# Designing a minibinder for an actinomycete exonuclease domain

This site asks a binder to handle several kinds of chemistry at once: a cluster of carboxylates lies beside a hydrophobic patch, with arginines and exposed loop backbone around them. The target is an exonuclease domain-containing protein from Actinomycetes, and the binder is a 72-residue helical miniprotein. All structures and outcomes here are computed rather than measured, so real binding may differ.

Target sequence: MHWAHAMLQPGVACVLDVETTGLGPTDRVIEVAAVDAHDGSVLIDTLVHPGPDVAIPAGATRVHGITNSMVAGARPWSAVLPEVLAAVGGRTLLAYNSDFDRRMTVGHARALGVDPGRLHSVQAWQCLMKRRSMWLGTTTRIRLGGRHRALGDAVAARDLLLSLRERPAHTLPAQQPNRKPTE

Starting binder: GKEEMIEYLENMENPTADEFFAAVMDVARIVELDSEMMSQIIEIYKKNGLDDPEILAELEEAKRQYEEAEAQ

A model of the two together, with the target as the first chain:
Amino acid sequence: MHWAHAMLQPGVACVLDVETTGLGPTDRVIEVAAVDAHDGSVLIDTLVHPGPDVAIPAGATRVHGITNSMVAGARPWSAVLPEVLAAVGGRTLLAYNSDFDRRMTVGHARALGVDPGRLHSVQAWQCLMKRRSMWLGTTTRIRLGGRHRALGDAVAARDLLLSLRERPAHTLPAQQPNRKPTE
Amino acid sequence: GKEEMIEYLENMENPTADEFFAAVMDVARIVELDSEMMSQIIEIYKKNGLDDPEILAELEEAKRQYEEAEAQ
């Protein structure tokens, strides 16, 4: 609750999502989006060319709908990454399972010999999935669900952030005993 | 954790190959995959009688990538 209010202050955070060529550590970013946490304005939303000799497999396309023809004219990560860095600025980077987005964005940058900037720093990121589990009082990792497109999924993750301002009735502690001793 | 995600995939009822792969992509956004988990995922795919060779090839490629990274 307090954390969500802090993240929603002007200029403090953004919500970022990527789509990739696949599941593996050497797969590439093919879409990136970020929205301002405070007002939901789109900071960046663009397709990314996965790189020369890298194709989007048919199975991945059947899930997210991004085709090789769609990315054929897209800019490479080497051009897009500096724009991501500029658009997000010094904001805390929120993502649903932020370790995934960090690994993919940094891994793609390193494959190209490009400086990932502050995206490489674990401290720049905070995980909405972990915060949702804390808010619900569970250790269970919960699916966000979504349509596997970066802007739509970033918006869904921001909607989750908004909901974390509220205390769910079932996770409210029973009114805790006052620590003040009975005299 | 990883065991809960494997159980989730095992408990899917009659998924298509596309539905199964989409579920695996969701799992990849919940836990960090590794080669052992990819082996289990491939076995679940086959146990469901799924035979889409492109989906199988993508699962096997992900396993290969994790094996290579882990060997570093």

The binder's helix 2 lays F21, A22, V24 and M25 across the patch formed by target L23 and V63, and sends R29 toward target D17. Helix 4 follows the target's L23 to T26 loop and the region around its G59. Each mutant is made from the template, the best design so far, which is replaced only when a mutant improves on it.

## The arginine rim and the loop edge

When V31->E/L59->M is applied, predicted binding should persist essentially unchanged. Binder E31 turns a nonpolar contact with target R141 into a salt bridge, but binder D26 loses its bridge to target R143, so the changes may cancel. Binder position 59 only grazes target L23 with either side chain. The starting design remains the template.

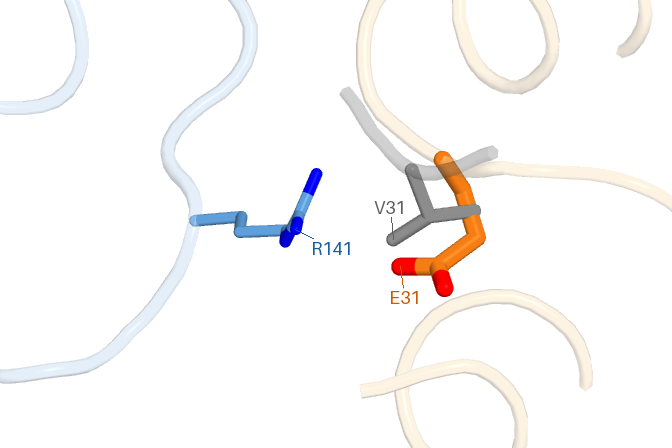
V31->E beside target R141, with the old side chain gray, the new one orange and the target's residues blue. Here and below, any dashes link polar atoms that lie close in one sampled model; the discussion ignores those that don't recur across predictions.

What I30->V/Y66->N/A69->E does, basically, is reduce predicted binding. Binder V30 keeps the isoleucine's contacts with target M129, R141 and R143, and binder E69 settles against target P25. The visible loss is at binder position 66, where asparagine gives up the tyrosine's hydrogen bond to the target's L23 backbone and its contact with G24. The shorter reach is a plausible cause, though it is not isolated here.

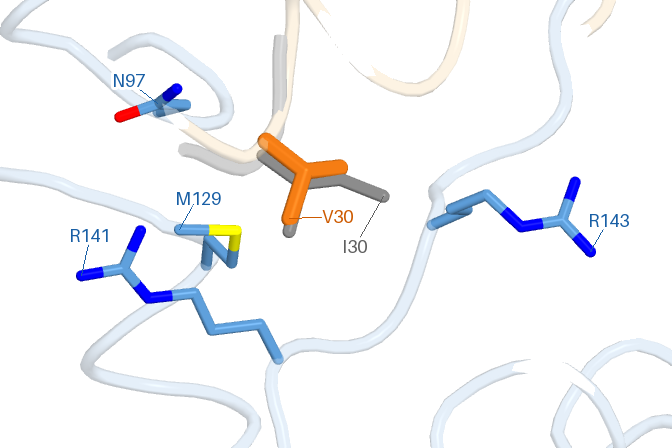
I30->V among target N97, M129, R141 and R143.

## The acidic pocket and the T26 loop

Following R29->K/Q65->N, the target is expected to be bound less well than by the template. Binder K29 keeps the arginine's interactions and adds a salt bridge to target E19. Binder N65, one methylene shorter than glutamine, loses the hydrogen bonds to the backbone and side chain of target T26, which makes it the likelier source of the decline.

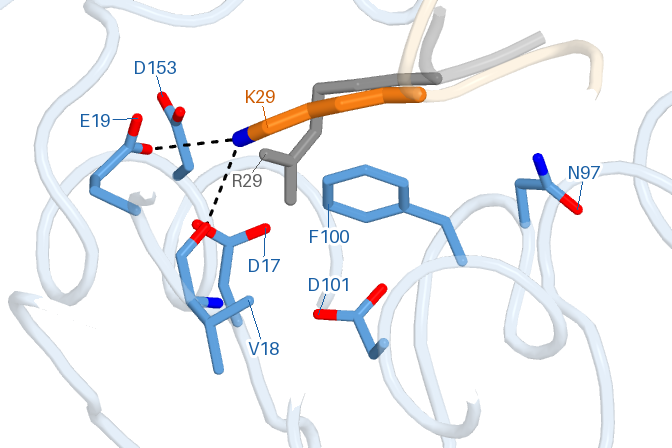
R29->K with target D17, E19, N97, F100 and D153.

With R29->E/Q65->E applied, the modelled hold on the target weakens. Binder E29 forfeits the salt bridge to target D17 and puts a carboxylate near target E19. Binder E65 likewise sits close to target D27 and loses the bond to the target's T26 backbone. Repulsion between like charges could be costly in either place.

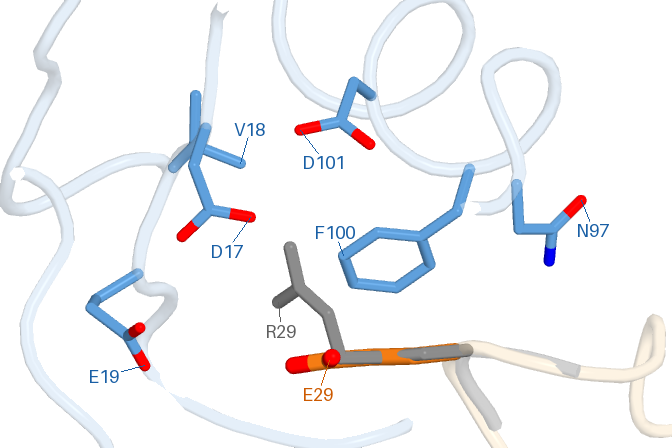
R29->E with target D17, V18, E19, N97 and F100.

The effect of V31->I/Q65->F is to cut predicted binding sharply. The binder can no longer be placed reliably on the target, so there are no new contacts to interpret. Phenylalanine cannot reproduce the hydrogen bonds from binder Q65 to target T26, but a contribution from binder I31 cannot be excluded.

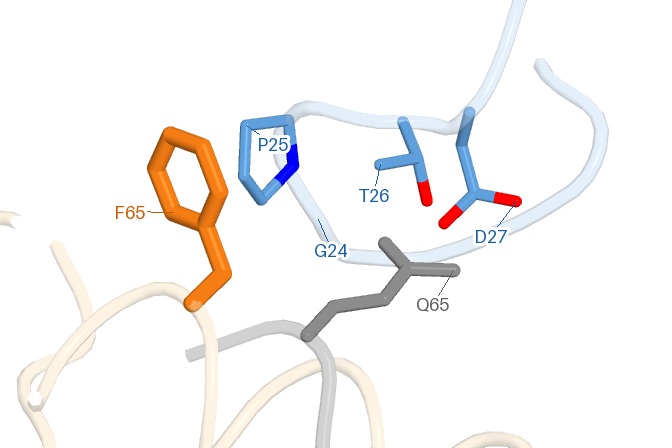
Q65->F with target G24, P25, T26 and D27.

Following R29->K alone, the target is predicted to be bound about as well as by the template, which stays in place. The lysine pairs with target D17, E19 and D153, while binder D26 loses its salt bridge to target R143. Either cation apparently suits this pocket, and extra bridges need not bring a gain. This also points to Q65->N as the liability in the earlier R29->K/Q65->N mutant.

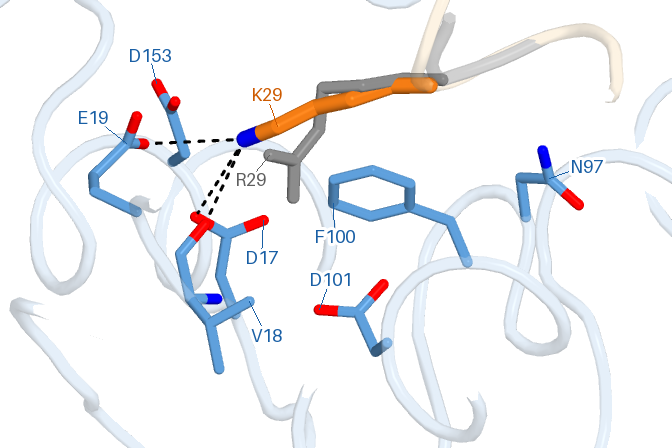
R29->K amid target D17, E19, D101 and D153.

## The hydrophobic patch

When F21->H/A22->S is applied, predicted binding should weaken greatly. Binder F21 spans target L23, G59 and V63, whereas the smaller, more polar histidine keeps only V63, which the serine merely brushes. Nearby, binder V24 leaves target L23 and binder D18 lets go of target R62. Polar groups seem a poor exchange here, probably because they must shed water to lie against a nonpolar surface.

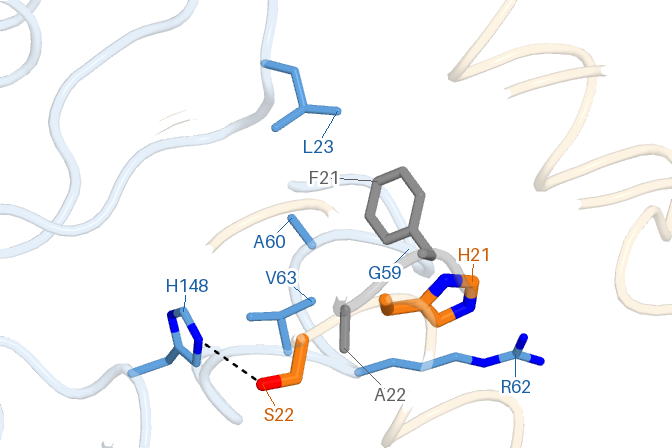
F21->H/A22->S with target L23, G59, R62 and V63.

What A22->G does is leave computed binding about as it was, so it is not kept. The alanine's methyl contact with target V63 largely disappears, and nothing else shifts. That contact looks dispensable, which suggests that F21->H drove the preceding loss, although serine is not tested alone.

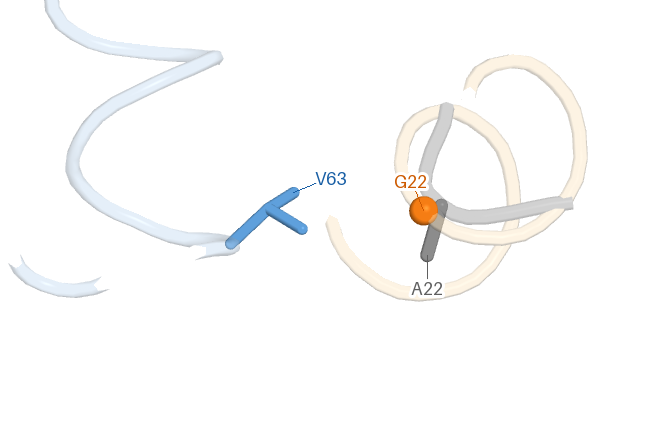
A22->G next to target V63.

Following M25->F, the target is predicted to be bound better than by the template. The ring retains the methionine's contacts with target L23 and V63 and extends to target G22 and A60. Elsewhere, binder I55 meets target R62 and binder A62 slips off target L23. A broad, rigid side chain probably fills this patch more completely than a flexible thioether. The gain belongs to this single mutation, and the mutant becomes the template.

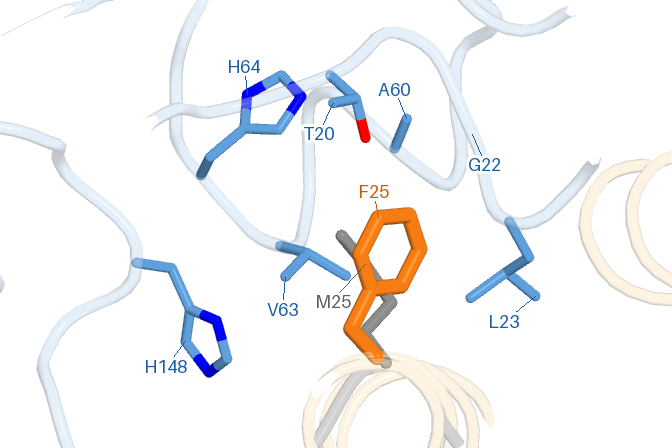
M25->F with target G22, L23, A60 and V63.

When F21->Y/E32->W/Q65->N is applied, the hold on the target is expected to weaken. Binder Y21 loses target L23, and binder N65 again fails to hydrogen-bond to target T26. Binder W32 lies against target F100 and R103, but that added surface evidently does not make up the difference. Either loss could be responsible.

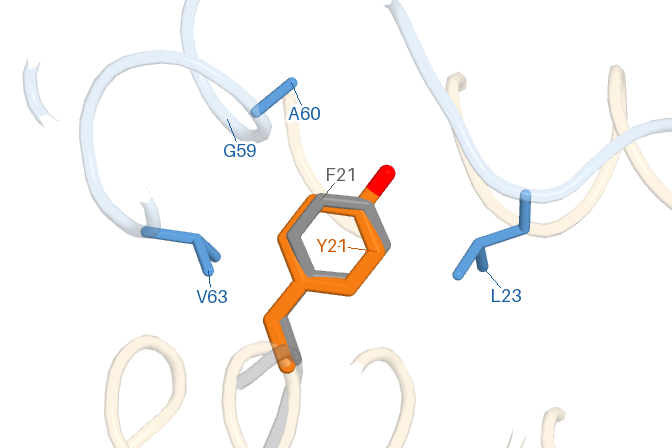
F21->Y with target L23, G59, A60 and V63.

## The pocket and its flanking arginines

What M5->Q/R29->K/E54->D does, basically, is boost predicted binding. Binder M5 has no stable partner, whereas Q5 hydrogen-bonds to target R143 from helix 1. Binder D54 keeps the salt bridge to target R62 and adds contact with target A58. Binder K29 pairs with target D17 and D101 but lacks the bond to the target's V18 backbone. Since lysine alone was neutral on the earlier template, the other mutations may matter more, but credit cannot be divided. All three enter the template.

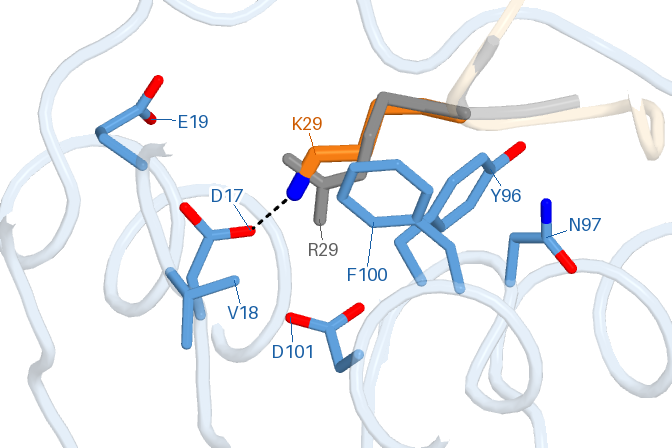
R29->K with target D17, V18, N97, F100 and D101.

Following D26->H/K29->E/Q65->K, modelled binding is far poorer than the template's. Binder E29 abandons target D17 and D101 for target R147, as one might expect of an acid repelled by an acidic pocket. Binder H26 loses the hydrogen bond to target H148, and binder K65 trades its bonds to target T26 for a salt bridge with target D27. Binder F21 and A22 also come off target V63, so the new ion pairs seem to accompany a less well seated helix.

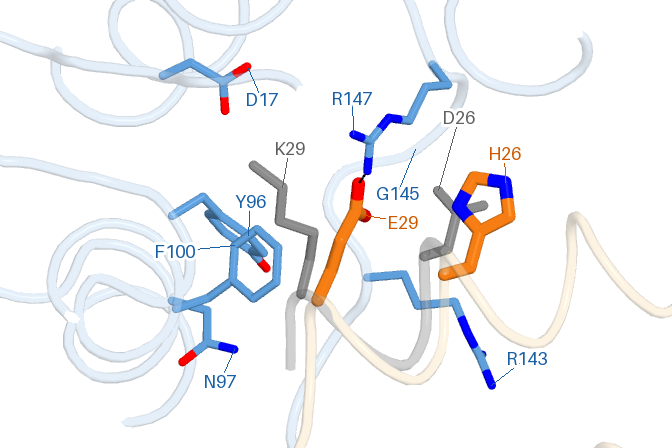
K29->E/D26->H with target D17, N97, R143 and R147.

With A22->M/D26->N applied, predicted binding should weaken. Binder M22 rests on target H148 instead of V63, perhaps because it is too long for the alanine's space. Binder N26 still hydrogen-bonds to target H148 but removes a negative charge near target R143. The contacts do not settle whether bulk or charge matters more.

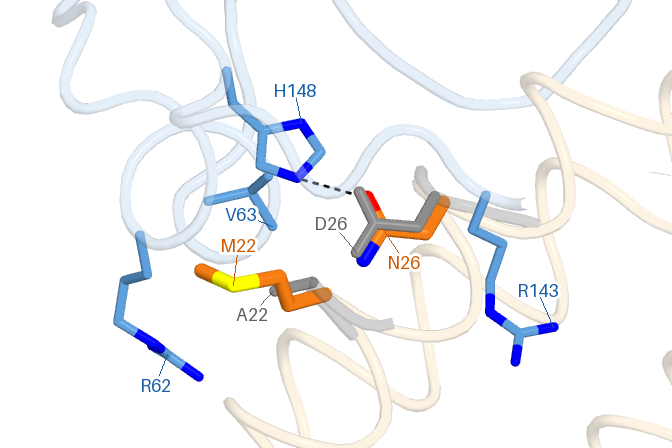
A22->M/D26->N with target R62, V63, R143 and H148.

The effect of A28->N/I30->T is to raise predicted binding, and both mutations join the template. Binder N28 makes real contact with target L23, which alanine scarcely reaches, while binder T30 preserves the isoleucine's contacts with target M129, R141 and R143. Other gains are indirect: binder Q5 bonds to the target's R141 backbone, and binder K29 and E32 form salt bridges with target E19 and R103, respectively. The pair may let the binder seat more favorably, though neither mutation is tested alone.

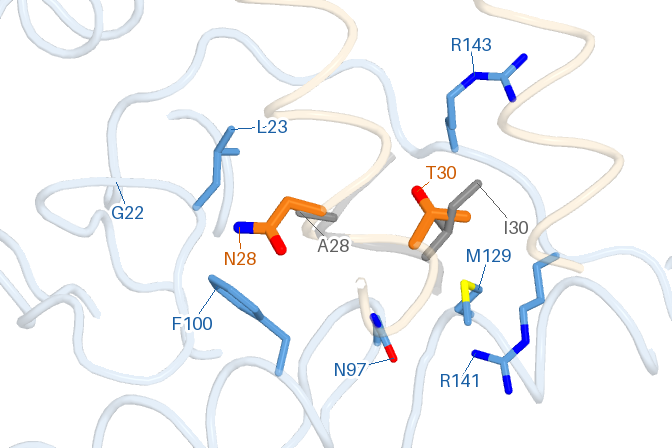
I30->T/A28->N with target L23, M129, R141 and R143.

Following Q5->R/A22->I/A69->S, the target is expected to be bound far less well than by the template. Binder R5 loses the glutamine's hydrogen bonds to target R141 and R143, plausibly because it brings a cation to a cationic rim. Binder I22 still touches target V63, though its bulk may be unwelcome, and binder S69 stays peripheral. Binder T30 loses its packing against target R141 and binder D54 its bridge to target R62; a restored bridge from binder D26 to target R143 does not compensate.

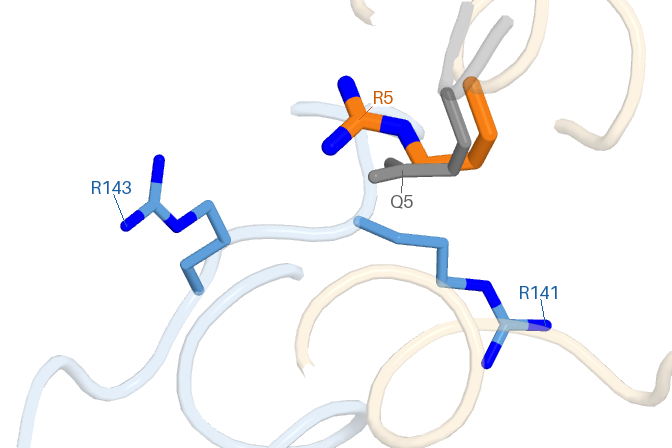
Q5->R beside target R141 and R143.

When Y8->F is applied, computed binding persists about unchanged, and the template keeps its tyrosine. Both rings lie against target R143. The hydroxyl's hydrogen bond to that arginine, present in the starting design, is already absent from this template, which may explain why it can be spared.

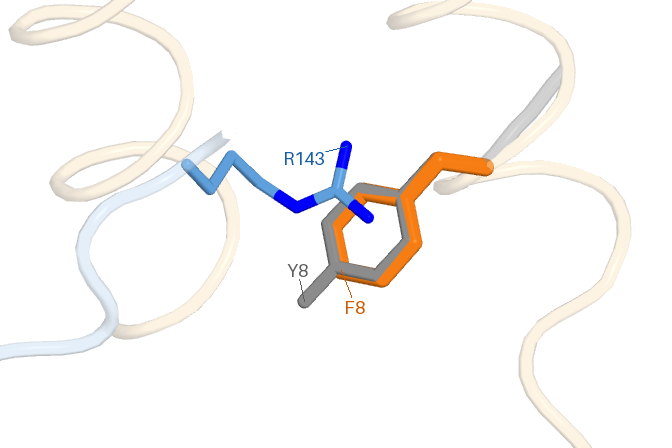
Y8->F beside target R143.

What F21->M/K29->H/D52->W does is reduce predicted binding. Binder M21 keeps target G59 but loses target L23 and V63. Binder H29, shorter than lysine and mostly neutral, makes no salt bridge to target D17 or E19. Binder W52 replaces an ion pair with target R62 by simple packing, and binder D54 loses its bridge there too. Any of these losses could contribute.

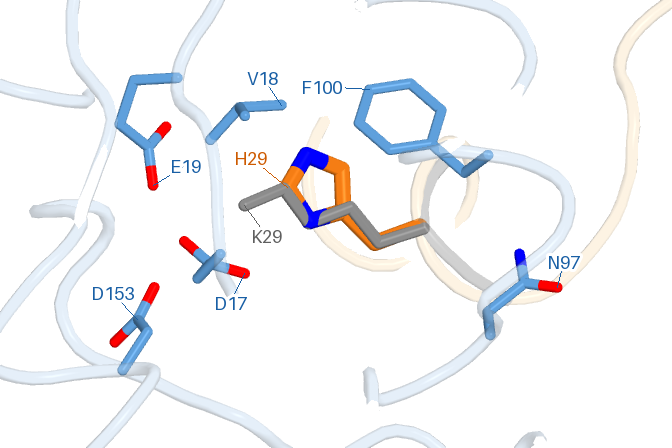
K29->H with target D17, V18, E19, N97 and D153.

## The whole interface

The best design carries M5->Q/M25->F/A28->N/R29->K/I30->T/E54->D. It is predicted to bind far better than the starting design, and its interface is modelled with confidence.

Final binder: GKEEQIEYLENMENPTADEFFAAVFDVNKTVELDSEMMSQIIEIYKKNGLDDPDILAELEEAKRQYEEAEAQ

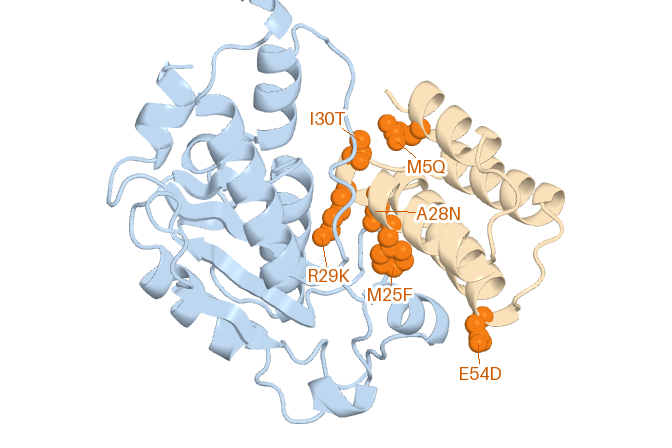
The final complex, with the target pale blue, the binder pale orange and the side chains that differ from the start as orange spheres.

The predictions favor phenylalanines at binder positions 21 and 25 to cover target L23 and V63, with F25 the one gain traced to a single mutation. They favor lysine or arginine at position 29 for the carboxylates around target D17, and glutamine at 65, long enough to hydrogen-bond to target T26, with binder Y66 holding the same loop. Around the edge, the favored binder has acids at 18, 52 and 54 facing target R62, and a neutral amide at 5 facing target R141 and R143. Binder Q5, D54, N28 and T30 are supported only in combination, and position 22 seems best kept small.

On the evidence of combined mutants, the changes to avoid in the binder are an acid or histidine at 29, a more polar or nonaromatic residue at 21, bulk at 22, arginine at 5, and any replacement at 65 that gives up hydrogen bonding to target T26.